# Designing an antibody Fv against a DUF2384 domain-containing protein

The target was a bacterial DUF2384 domain-containing protein.

Target sequence: MFYANWTEEIIPALGNKTPRQALMTEKGRRAVIELLKTYEHDETRRVRDQGGEPSDFGFLWERLGLVRE

Starting Fv, with VH and VL each numbered sequentially: VH: EVQLLESGGGLVQPGGSLRLSCAASGFTFSLYYMAWVRQAPGKGLEWVSRINNKGDVIHYADSVKGRFTISRDNSKNTLYLQMNSLRAEDTAVYYCAGNSKYITIFGKNIYVYAYDHWGQGTLVTVSS VL: DIQMTQSPSSLSASVGDRVTITCRASQSILLDLAWYQQKPGKAPKLLIYKASSLQTGVPSRFSGSGSGTEFSLTISGLQPDDFATYYCQQDYSDPLTFGQGTKVEIK

Structure prediction before any mutation:
């Protein structure tokens, strides 16, 4: 059962690497963190503009072993 | 073919009013977030206002807040900008711009406020 | 408000050159940055959104990079069609703001 396909997908913003691959370097790790923060920010903005309940991205942080900085 | 056509620009005295219109075609207008962006002659781009697809979430630049009103009529595929209390510094080409960019996260479309559709612009000149 | 500062204000380059334009935000905007090209008398054209995503129909010689407060637009193998003014724009928070522009002239 997939809970988040994003962690296994090739992501252009990560230099065409998966999040797992990007995490192998400090530069890549920072890029993954920035991307997750961007998604959370944009979701907050979507809820402000569209209404509804905000999605929780905490699962992605946990699955990748990351902590919000 | 996606088209945005502005109209209603012209010469007006300081303190006057104009109403700009932007007629949209070739796409489902009611799904688009819309904006007005202006450019003074020889200068850079300045965002003026944006409105969500339903018309119930609106934002303005501080320089126009209280004087300009953005609105839309989705049944007529038209975006509007009512400009009151015009000043010389409002002189610019006014562009209608549309936002169709989104990313999908957890089955939700999150709009990216990058404008991929632009009209040709309409010139507003505020001068004595 | 978030101030966007571009450098350089203008540059001259030859066909085939690699050019880089930078954009600095007054606070972190994460990846919420777009790049536009504008030719005289025309509306702007979107090139890059979300810092590095290439807009449909834009040549692959255009690329974007950066995050947080520092961003770059790179044109690899400059073409005569690339003579224009380039603007960055943040879409992180209202009011949305543009950089002042960078004019690229072909020698």
């Amino acid at each position: 059962m997939f809970y988040a396909n994003w962690t296994e997908e090739i992501i252009p913003a990560l230099g065409n690497k998966t999040p797992r691959q990007a995490l192998m370097t400090e530069k890549g790790r920072r890029a993954v963190i920035e991307l997750l923060k961007t998604y959370e920010h944009d979701e907050t903005r979507r809820v402000r503009d569209q209404g509804g309940e905000p999605s929780d991205f905490g699962f992605l942080w946990e699955r990748l072993g990351l902590v919000r900085e | 073919e996606v088209q945005l056509l502005e109209s209603g620009g012209g010469l007006v005295q300081p303190g006057g009013s104009l109403r700009l219109s932007c007629a949209a075609s070739g796409f489902t207008f009611s799904l688009y977030y819309m904006a007005w962006v202006r450019q003074a002659p020889g200068k850079g781009l300045e965002w003026v206002s944006r409105i969500n697809n339903k018309g119930d979430v609106i934002h303005y630049a501080d320089s126009v807040k209280g004087r300009f009103t953005i609105s839309r009529d989705n049944s007529k595929n038209t975006l509007y900008l009512q400009m009151n209390s015009l000043r010389a510094e409002d002189t610019a080409v006014y562009y209608c711009a549309g936002n169709s960019k989104y990313i999908t996260i957890f089955g939700k479309n999150i709009y990216v406020y990058a404008y991929d559709h632009w009209g040709q612009g309409t010139l507003v000149t505020v001068s004595s | 408000d978030i101030q966007m500062t571009q450098s350089p204000s203008s540059l001259s380059a030859s066909v085939g050159d690699r050019v880089t334009i930078t954009c600095r935000a007054s606070q972190s905007i994460l990846l919420d940055l777009a790049w536009y090209q504008q030719k005289p008398g025309k509306a702007p054209k979107l090139l890059i959104y979300k810092a590095s995503s290439l807009q449909t129909g834009v040549p692959s010689r255009f690329s974007g990079s950066g995050s947080g407060t520092e961003f770059s637009l790179t044109i690899s193998g400059l073409q005569p069609d690339d003579f224009a003014t380039y603007y960055c724009q943040q879409d992180y928070s209202d009011p949305l703001t543009f950089g002042q522009g960078t004019k690229v002239e072909i020698k």

Every structure described here, and every gain, loss or lack of change in binding, was estimated by computation rather than measured.

## CDR-L1 and the target helix

The first variant changed L to I at VL position 30, and predicted affinity fell sharply. In CDR-L1, the leucine had rested against K37, T38 and H41 on a target helix. The variant could not be placed reliably on the target, so the contacts did not explain why moving a side-chain branch cost so much. The starting design remained the running best.

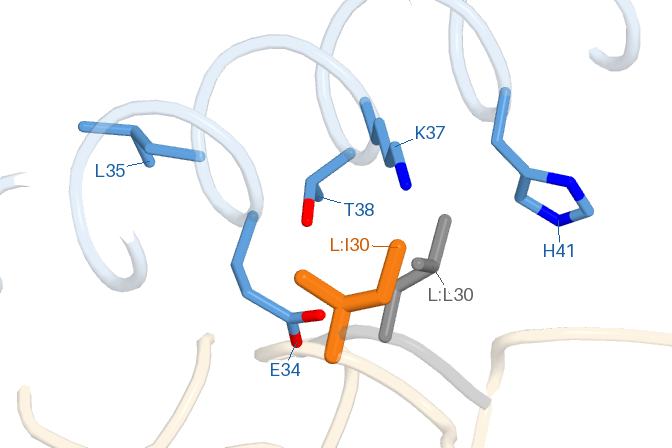
VL L to I at position 30, with the old side chain gray, the new one orange and target residues, including K37, T38 and H41, blue. These views use one predicted model apiece and draw its polar contacts as dashes; the text counts only contacts that most of the models share.

The next variant combined I to A at VH position 110 with three VL mutations: L to G at position 30, D to Q at position 32 and K to R at position 50. It was strongly disfavored by the calculation, and its binding geometry was uncertain. VH I110 had lain against target D42, E43 and R46, while VL K50 had formed a salt bridge with target D42. Shrinking two hydrophobic side chains may have outweighed any relief from removing the VL D32 charge near target D42.

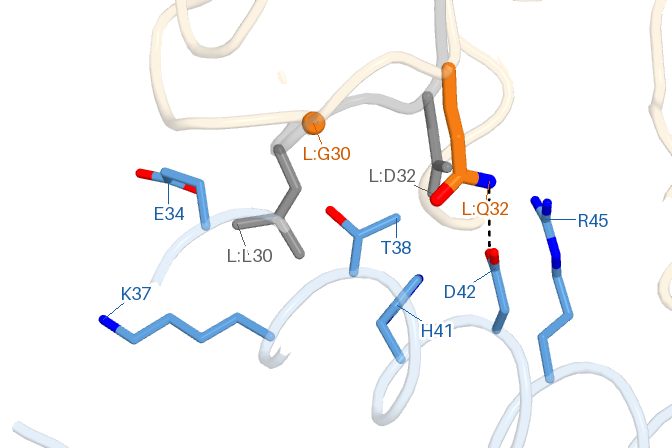
VL D to Q at position 32 and L to G at position 30, near target K37, T38, H41 and D42.

## CDR-H3 and the neighboring loops

Changing I to V at VH position 105 left computed binding about level. Like isoleucine, the shorter valine touched target Y39 and F57, so the extra carbon seemed dispensable. Nearby, VH K108 lost its hydrogen bond to target S55 and VH I110 its contact with target E43. The mutation was not kept.

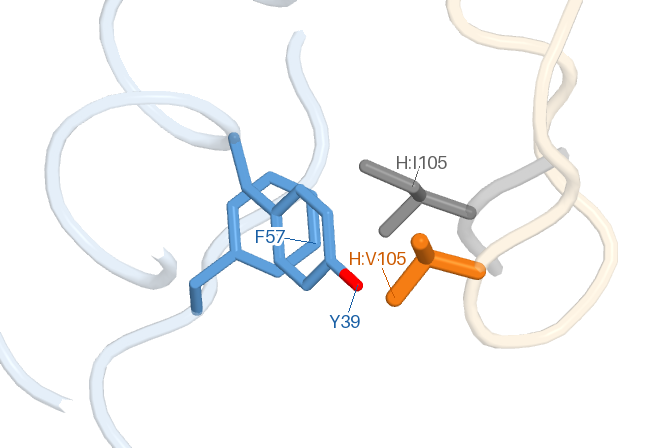
VH I to V at position 105, beside target Y39 and F57.

With T to D at VH position 104 and D to E at VL position 32, predicted affinity rose greatly. The longer VL E32 reached target H41, though it remained near the negative charge of target D42, and VL D91 gained a salt bridge with target R45. VH D104 sat near another acid, target E43, where threonine had made no steady contact. The new VL contacts may have outweighed that repulsion, but neither mutation was tested alone. This variant became the running best.

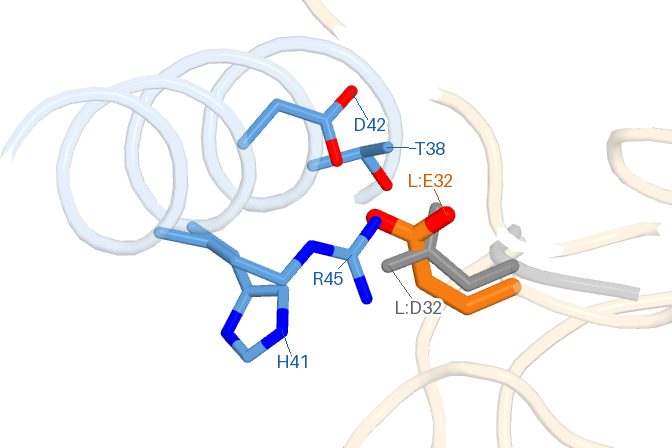
VL D to E at position 32, near target T38, H41, D42 and R45.

Y to F at VH position 33 made little difference to the prediction and was not retained. This CDR-H1 tyrosine had touched target D49 and hydrogen-bonded to its backbone. Phenylalanine lacked the hydroxyl but lay against target D49 and Q50, suggesting that ring contact was enough here.

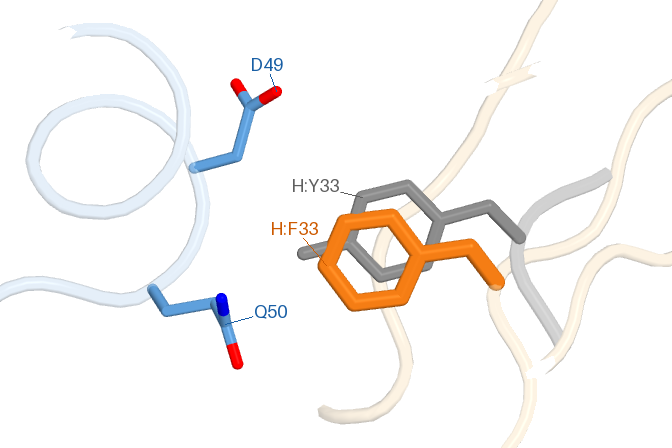
VH Y to F at position 33, beside target D49 and Q50.

Another variant made three VH mutations, Y to W at position 33, Y to S at position 102 and F to L at position 106, along with E to Y at VL position 32. It came out far behind in the prediction, with no dependable placement on the target. VH F106 had contacted target Y3, S55, F57 and F59, whereas VH Y102 had no steady partner. The larger rings at VH 33 and VL 32 may have been hard to accommodate, but the cause was unresolved.

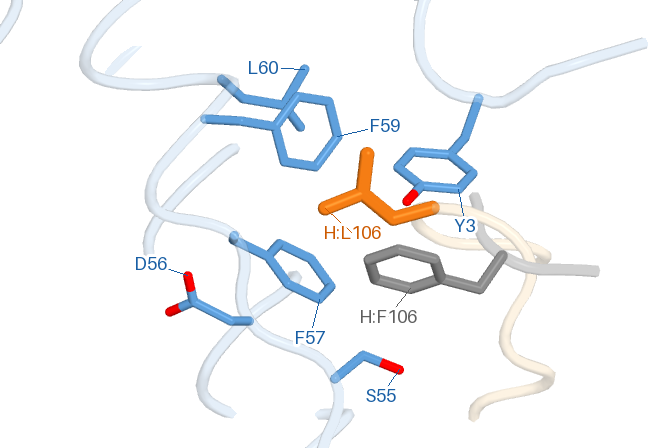
VH F to L at position 106, overlaid on the earlier design's pose near target Y3, S55, F57 and F59.

F to L at VH position 106 was then tried alone, and computed binding held roughly steady. Leucine gave up target S55 but kept Y3, F57 and F59, while VH I105 picked up target W6. An aliphatic side chain apparently suited this aromatic patch too, so the preceding loss probably needed the other mutations. The running best kept phenylalanine.

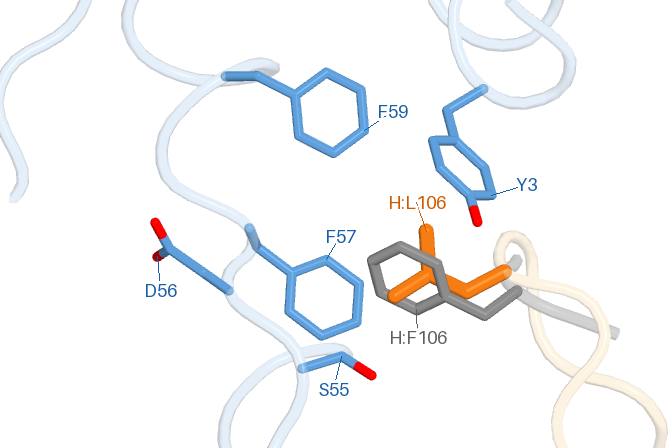
VH F to L at position 106, beside target Y3, S55, F57 and F59.

After Y to E at VH position 102, predicted affinity was essentially unchanged. Neither residue made a steady target contact, which probably explains why a ring could be swapped for a charge. Tyrosine stayed.

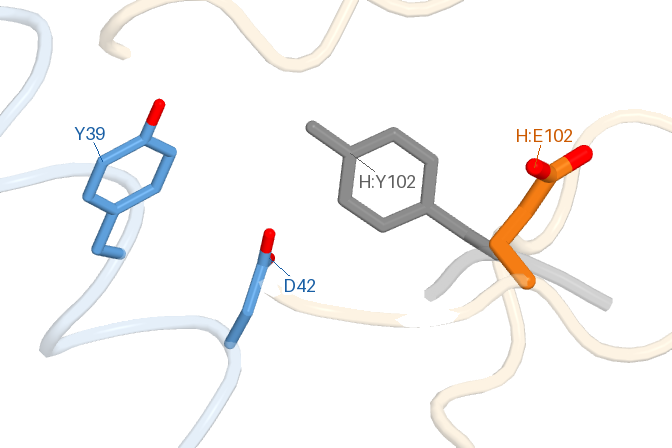
VH Y to E at position 102, with target Y39 and D42.

The following variant carried K to H at VH position 108, I to M at VH position 110, L to E at VL position 30 and Y to A at VL position 92. Computed binding went down steeply, and no trustworthy complex emerged. VH K108 had hydrogen-bonded to target S55 and, like VH I110, lain against target R46. VL L30 and Y92 had both touched target H41. Disturbing both regions together may have removed too much support.

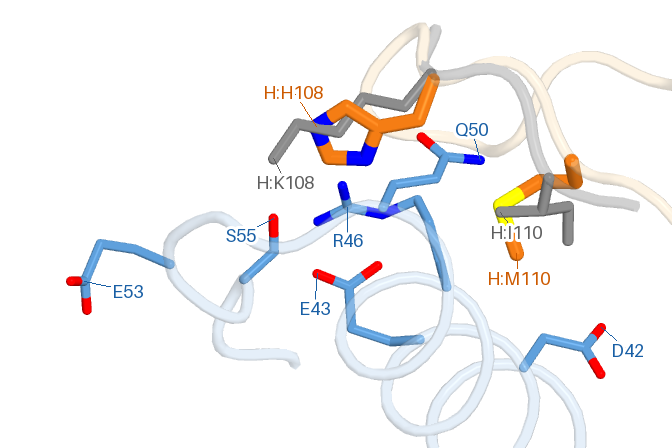
VH K to H at position 108 and I to M at position 110, near target D42, E43, R46 and S55.

Y to I at VH position 111 came out about even in the prediction and was set aside. Isoleucine preserved the contact with target Q50 and added a backbone hydrogen bond to target R45. VH K101 also engaged target Q50, but VH Y33 left target D49 and VH I105 left target Y39. These gains and losses may have canceled.

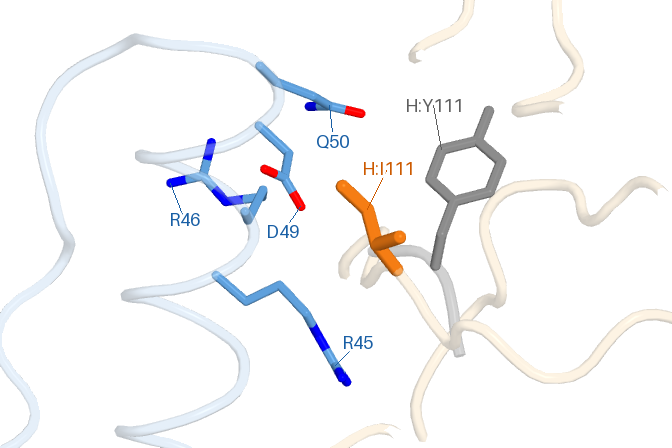
VH Y to I at position 111, near target R45, R46, D49 and Q50.

## CDR-L3 and the surrounding contacts

One variant joined V to N at VH position 57, I to S at VH position 110, L to V at VL position 31 and Y to F at VL position 92. The calculation disfavored it by a wide margin. VH N57 still met target D49, and VL F92 kept the contacts with target H41. However, VH S110 only grazed target D42 and lost R46, while VL V31 lost target L35 and the backbone hydrogen bond to target T38. VH Y33 also let go of target D49. The shortened side chains were plausible causes, though neither was isolated.

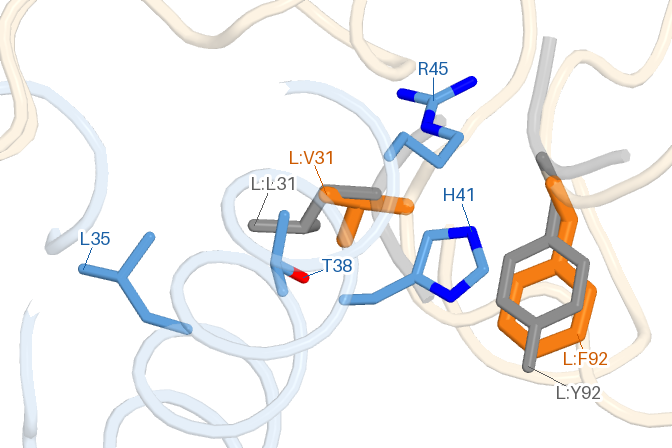
VL Y to F at position 92 and L to V at position 31, near target L35, T38, H41 and R45.

When P was changed to L at VL position 95, predicted affinity rose. Neither residue in this CDR-L3 position touched the target steadily, and VH Y33, R50 and N52 lost polar bonds to target D49, so the contacts did not explain the gain. Freeing the backbone from proline's constraint may have let the loop settle differently. This variant became the running best.

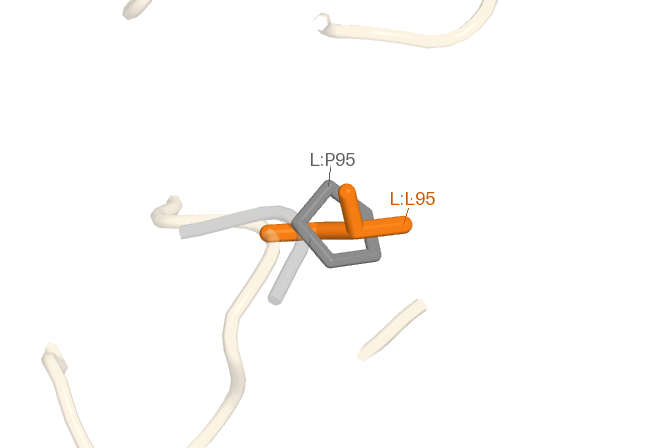
VL P to L at position 95, with no target residue close enough to be drawn.

Next came D to T at VH position 104, K to R at VH position 108, E to S at VL position 32 and D to S at VL position 91. Together they sent computed binding far down. VL S91 kept the backbone hydrogen bond to target R45 but could not form the salt bridge, and VL S32 lost target H41. VH R108 lost the hydrogen bond to target S55, while VH T104 had no steady contact. Stripping acids from around target R45 offered one likely explanation.

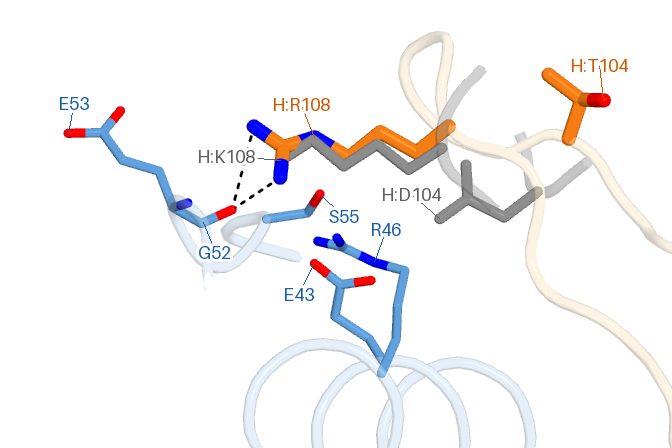
VH K to R at position 108 and D to T at position 104, near target E43, R46, E53 and S55.

A variant with L to I at VL position 30 and E to Y at VL position 32 finished far behind in the prediction. The tyrosine lay against target T38, H41, D42 and R45 and hydrogen-bonded to target T38 and D42. However, VL I30 traded target H41 for E34, and VL L31 lost its backbone hydrogen bond to target T38. The bulky ring may have displaced CDR-L1, so that added contacts did not mean a better fit.

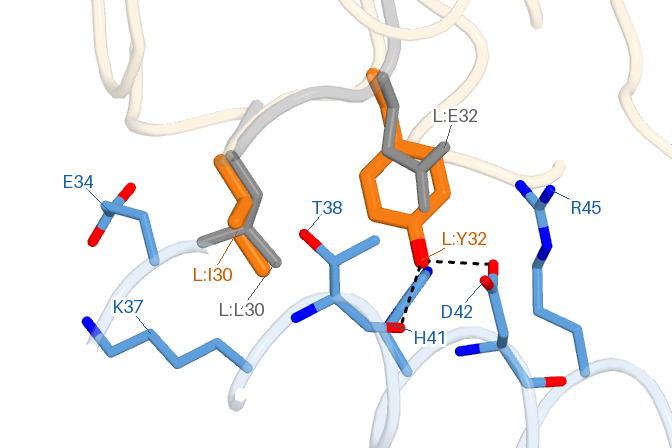
VL E to Y at position 32 and L to I at position 30, near target E34, K37, T38, H41, D42 and R45.

L to Y at VL position 96 was neither favored nor disfavored by the calculation. Leucine had no steady target contact, and tyrosine only brushed target R45. VL E32 gained a salt bridge with that arginine, while VH N109 lost a backbone hydrogen bond to target Q50. The running best was unchanged.

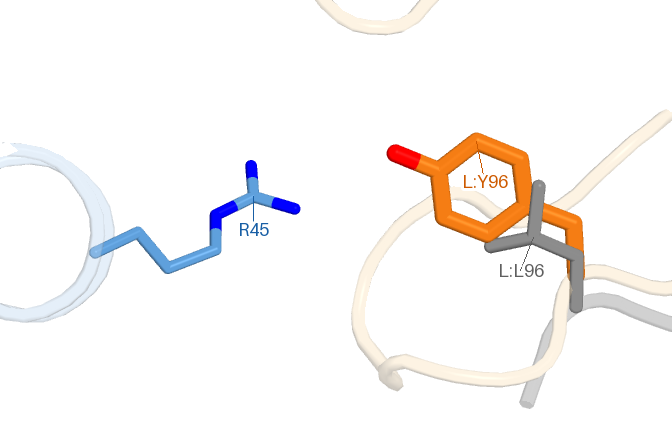
VL L to Y at position 96, near target R45.

## CDR-H3 and the target's aromatic patch

A further variant introduced I to M at VH position 105, N to W at VH position 109, S to Y at VL position 28 and D to Y at VL position 94. Predicted affinity fell. Methionine added target W6 and L60 to the isoleucine's partners, but VH W109 lost the hydrogen bond to target Q50, and VL Y28, like serine, hardly reached target E34. VL Y94 exchanged a salt bridge with target R48 for contacts with target R45 and D49, and VL E32 left target H41. Those losses may have outweighed the wider hydrophobic contact.

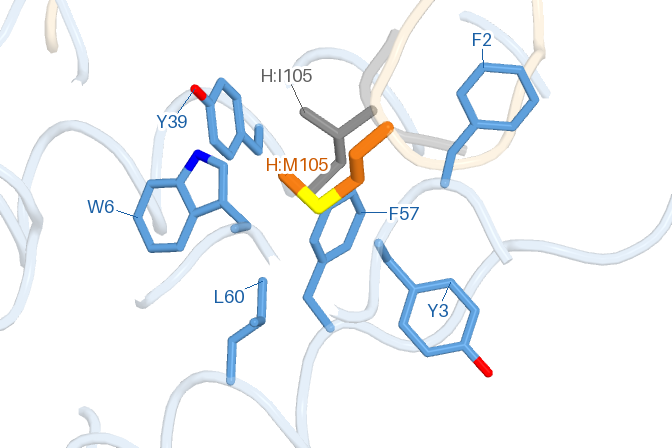
VH I to M at position 105, among target Y3, W6, Y39, F57 and L60.

Three VH mutations, I to N at position 105, V to I at position 112 and Y to F at position 115, were combined with L to I at VL position 30. Computed binding went up, and the Fv shifted on the target. VH N105 left target Y3, Y39 and F57 and only skimmed target P12, while VH 112 and 115 still had no steady contacts. VH D104 moved away from target E43, and VH Y33 gained a hydrogen bond to target Q50. VL I30 held target K37, T38 and H41, so its earlier losses apparently depended on context. The shift may have helped, but no single mutation could be credited. This variant became the running best.

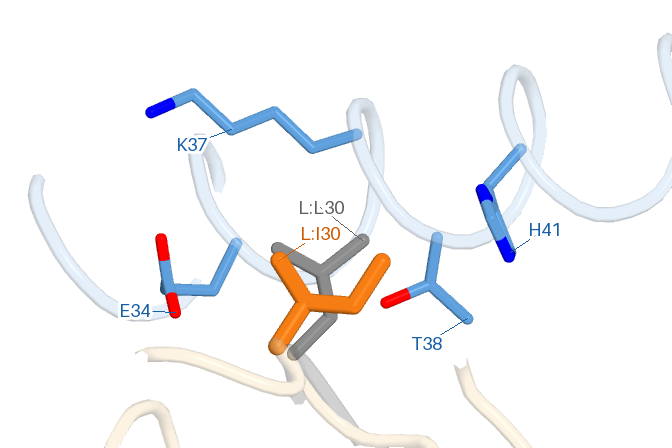
VL L to I at position 30, beside target E34, K37, T38 and H41.

## The interface as a whole

That last variant was the overall best, far ahead of the start in the prediction and with a confidently modelled interface. It carried D104, N105, I112 and F115 in VH, and I30, E32 and L95 in VL.

Final sequences: VH: EVQLLESGGGLVQPGGSLRLSCAASGFTFSLYYMAWVRQAPGKGLEWVSRINNKGDVIHYADSVKGRFTISRDNSKNTLYLQMNSLRAEDTAVYYCAGNSKYIDNFGKNIYIYAFDHWGQGTLVTVSS VL: DIQMTQSPSSLSASVGDRVTITCRASQSIILELAWYQQKPGKAPKLLIYKASSLQTGVPSRFSGSGSGTEFSLTISGLQPDDFATYYCQQDYSDLLTFGQGTKVEIK

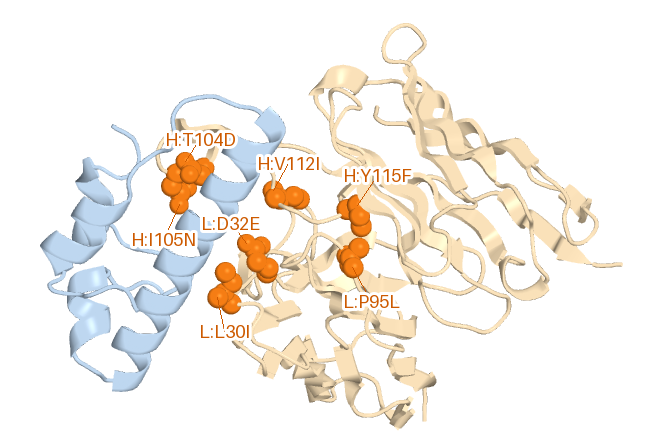
The final complex, with the target pale blue, the binder pale orange and side chains that differ from the start as orange spheres.

Along the target helix, the predictions favored hydrophobic side chains at VL 30 and 31 against target L35, K37, T38 and H41, with a ring at VL 92 beside target H41. They also favored complementary charges: VL E32 and D91 for target R45, VL D94 for target R48, and VL K50 for target D42.

On the VH side, the favored design placed Y33 at target D49 and Q50, Y113 against target D42 and R45, and K108 at target E43 and S55. VH D104 hydrogen-bonded to target Y3, and VH F106 covered target Y3 and W6. In earlier backgrounds, phenylalanine served about equally at VH 33, as did leucine at VH 106.

Mostly on evidence from combined mutations, the predictions argued against shrinking VH I110 or VL L31, removing the acids facing target R45 and R48, or placing tyrosine at VL 32. They favored isoleucine at VL 30 only alongside the accompanying CDR-H3 mutations, and leucine over proline at VL 95 despite its lack of steady target contact.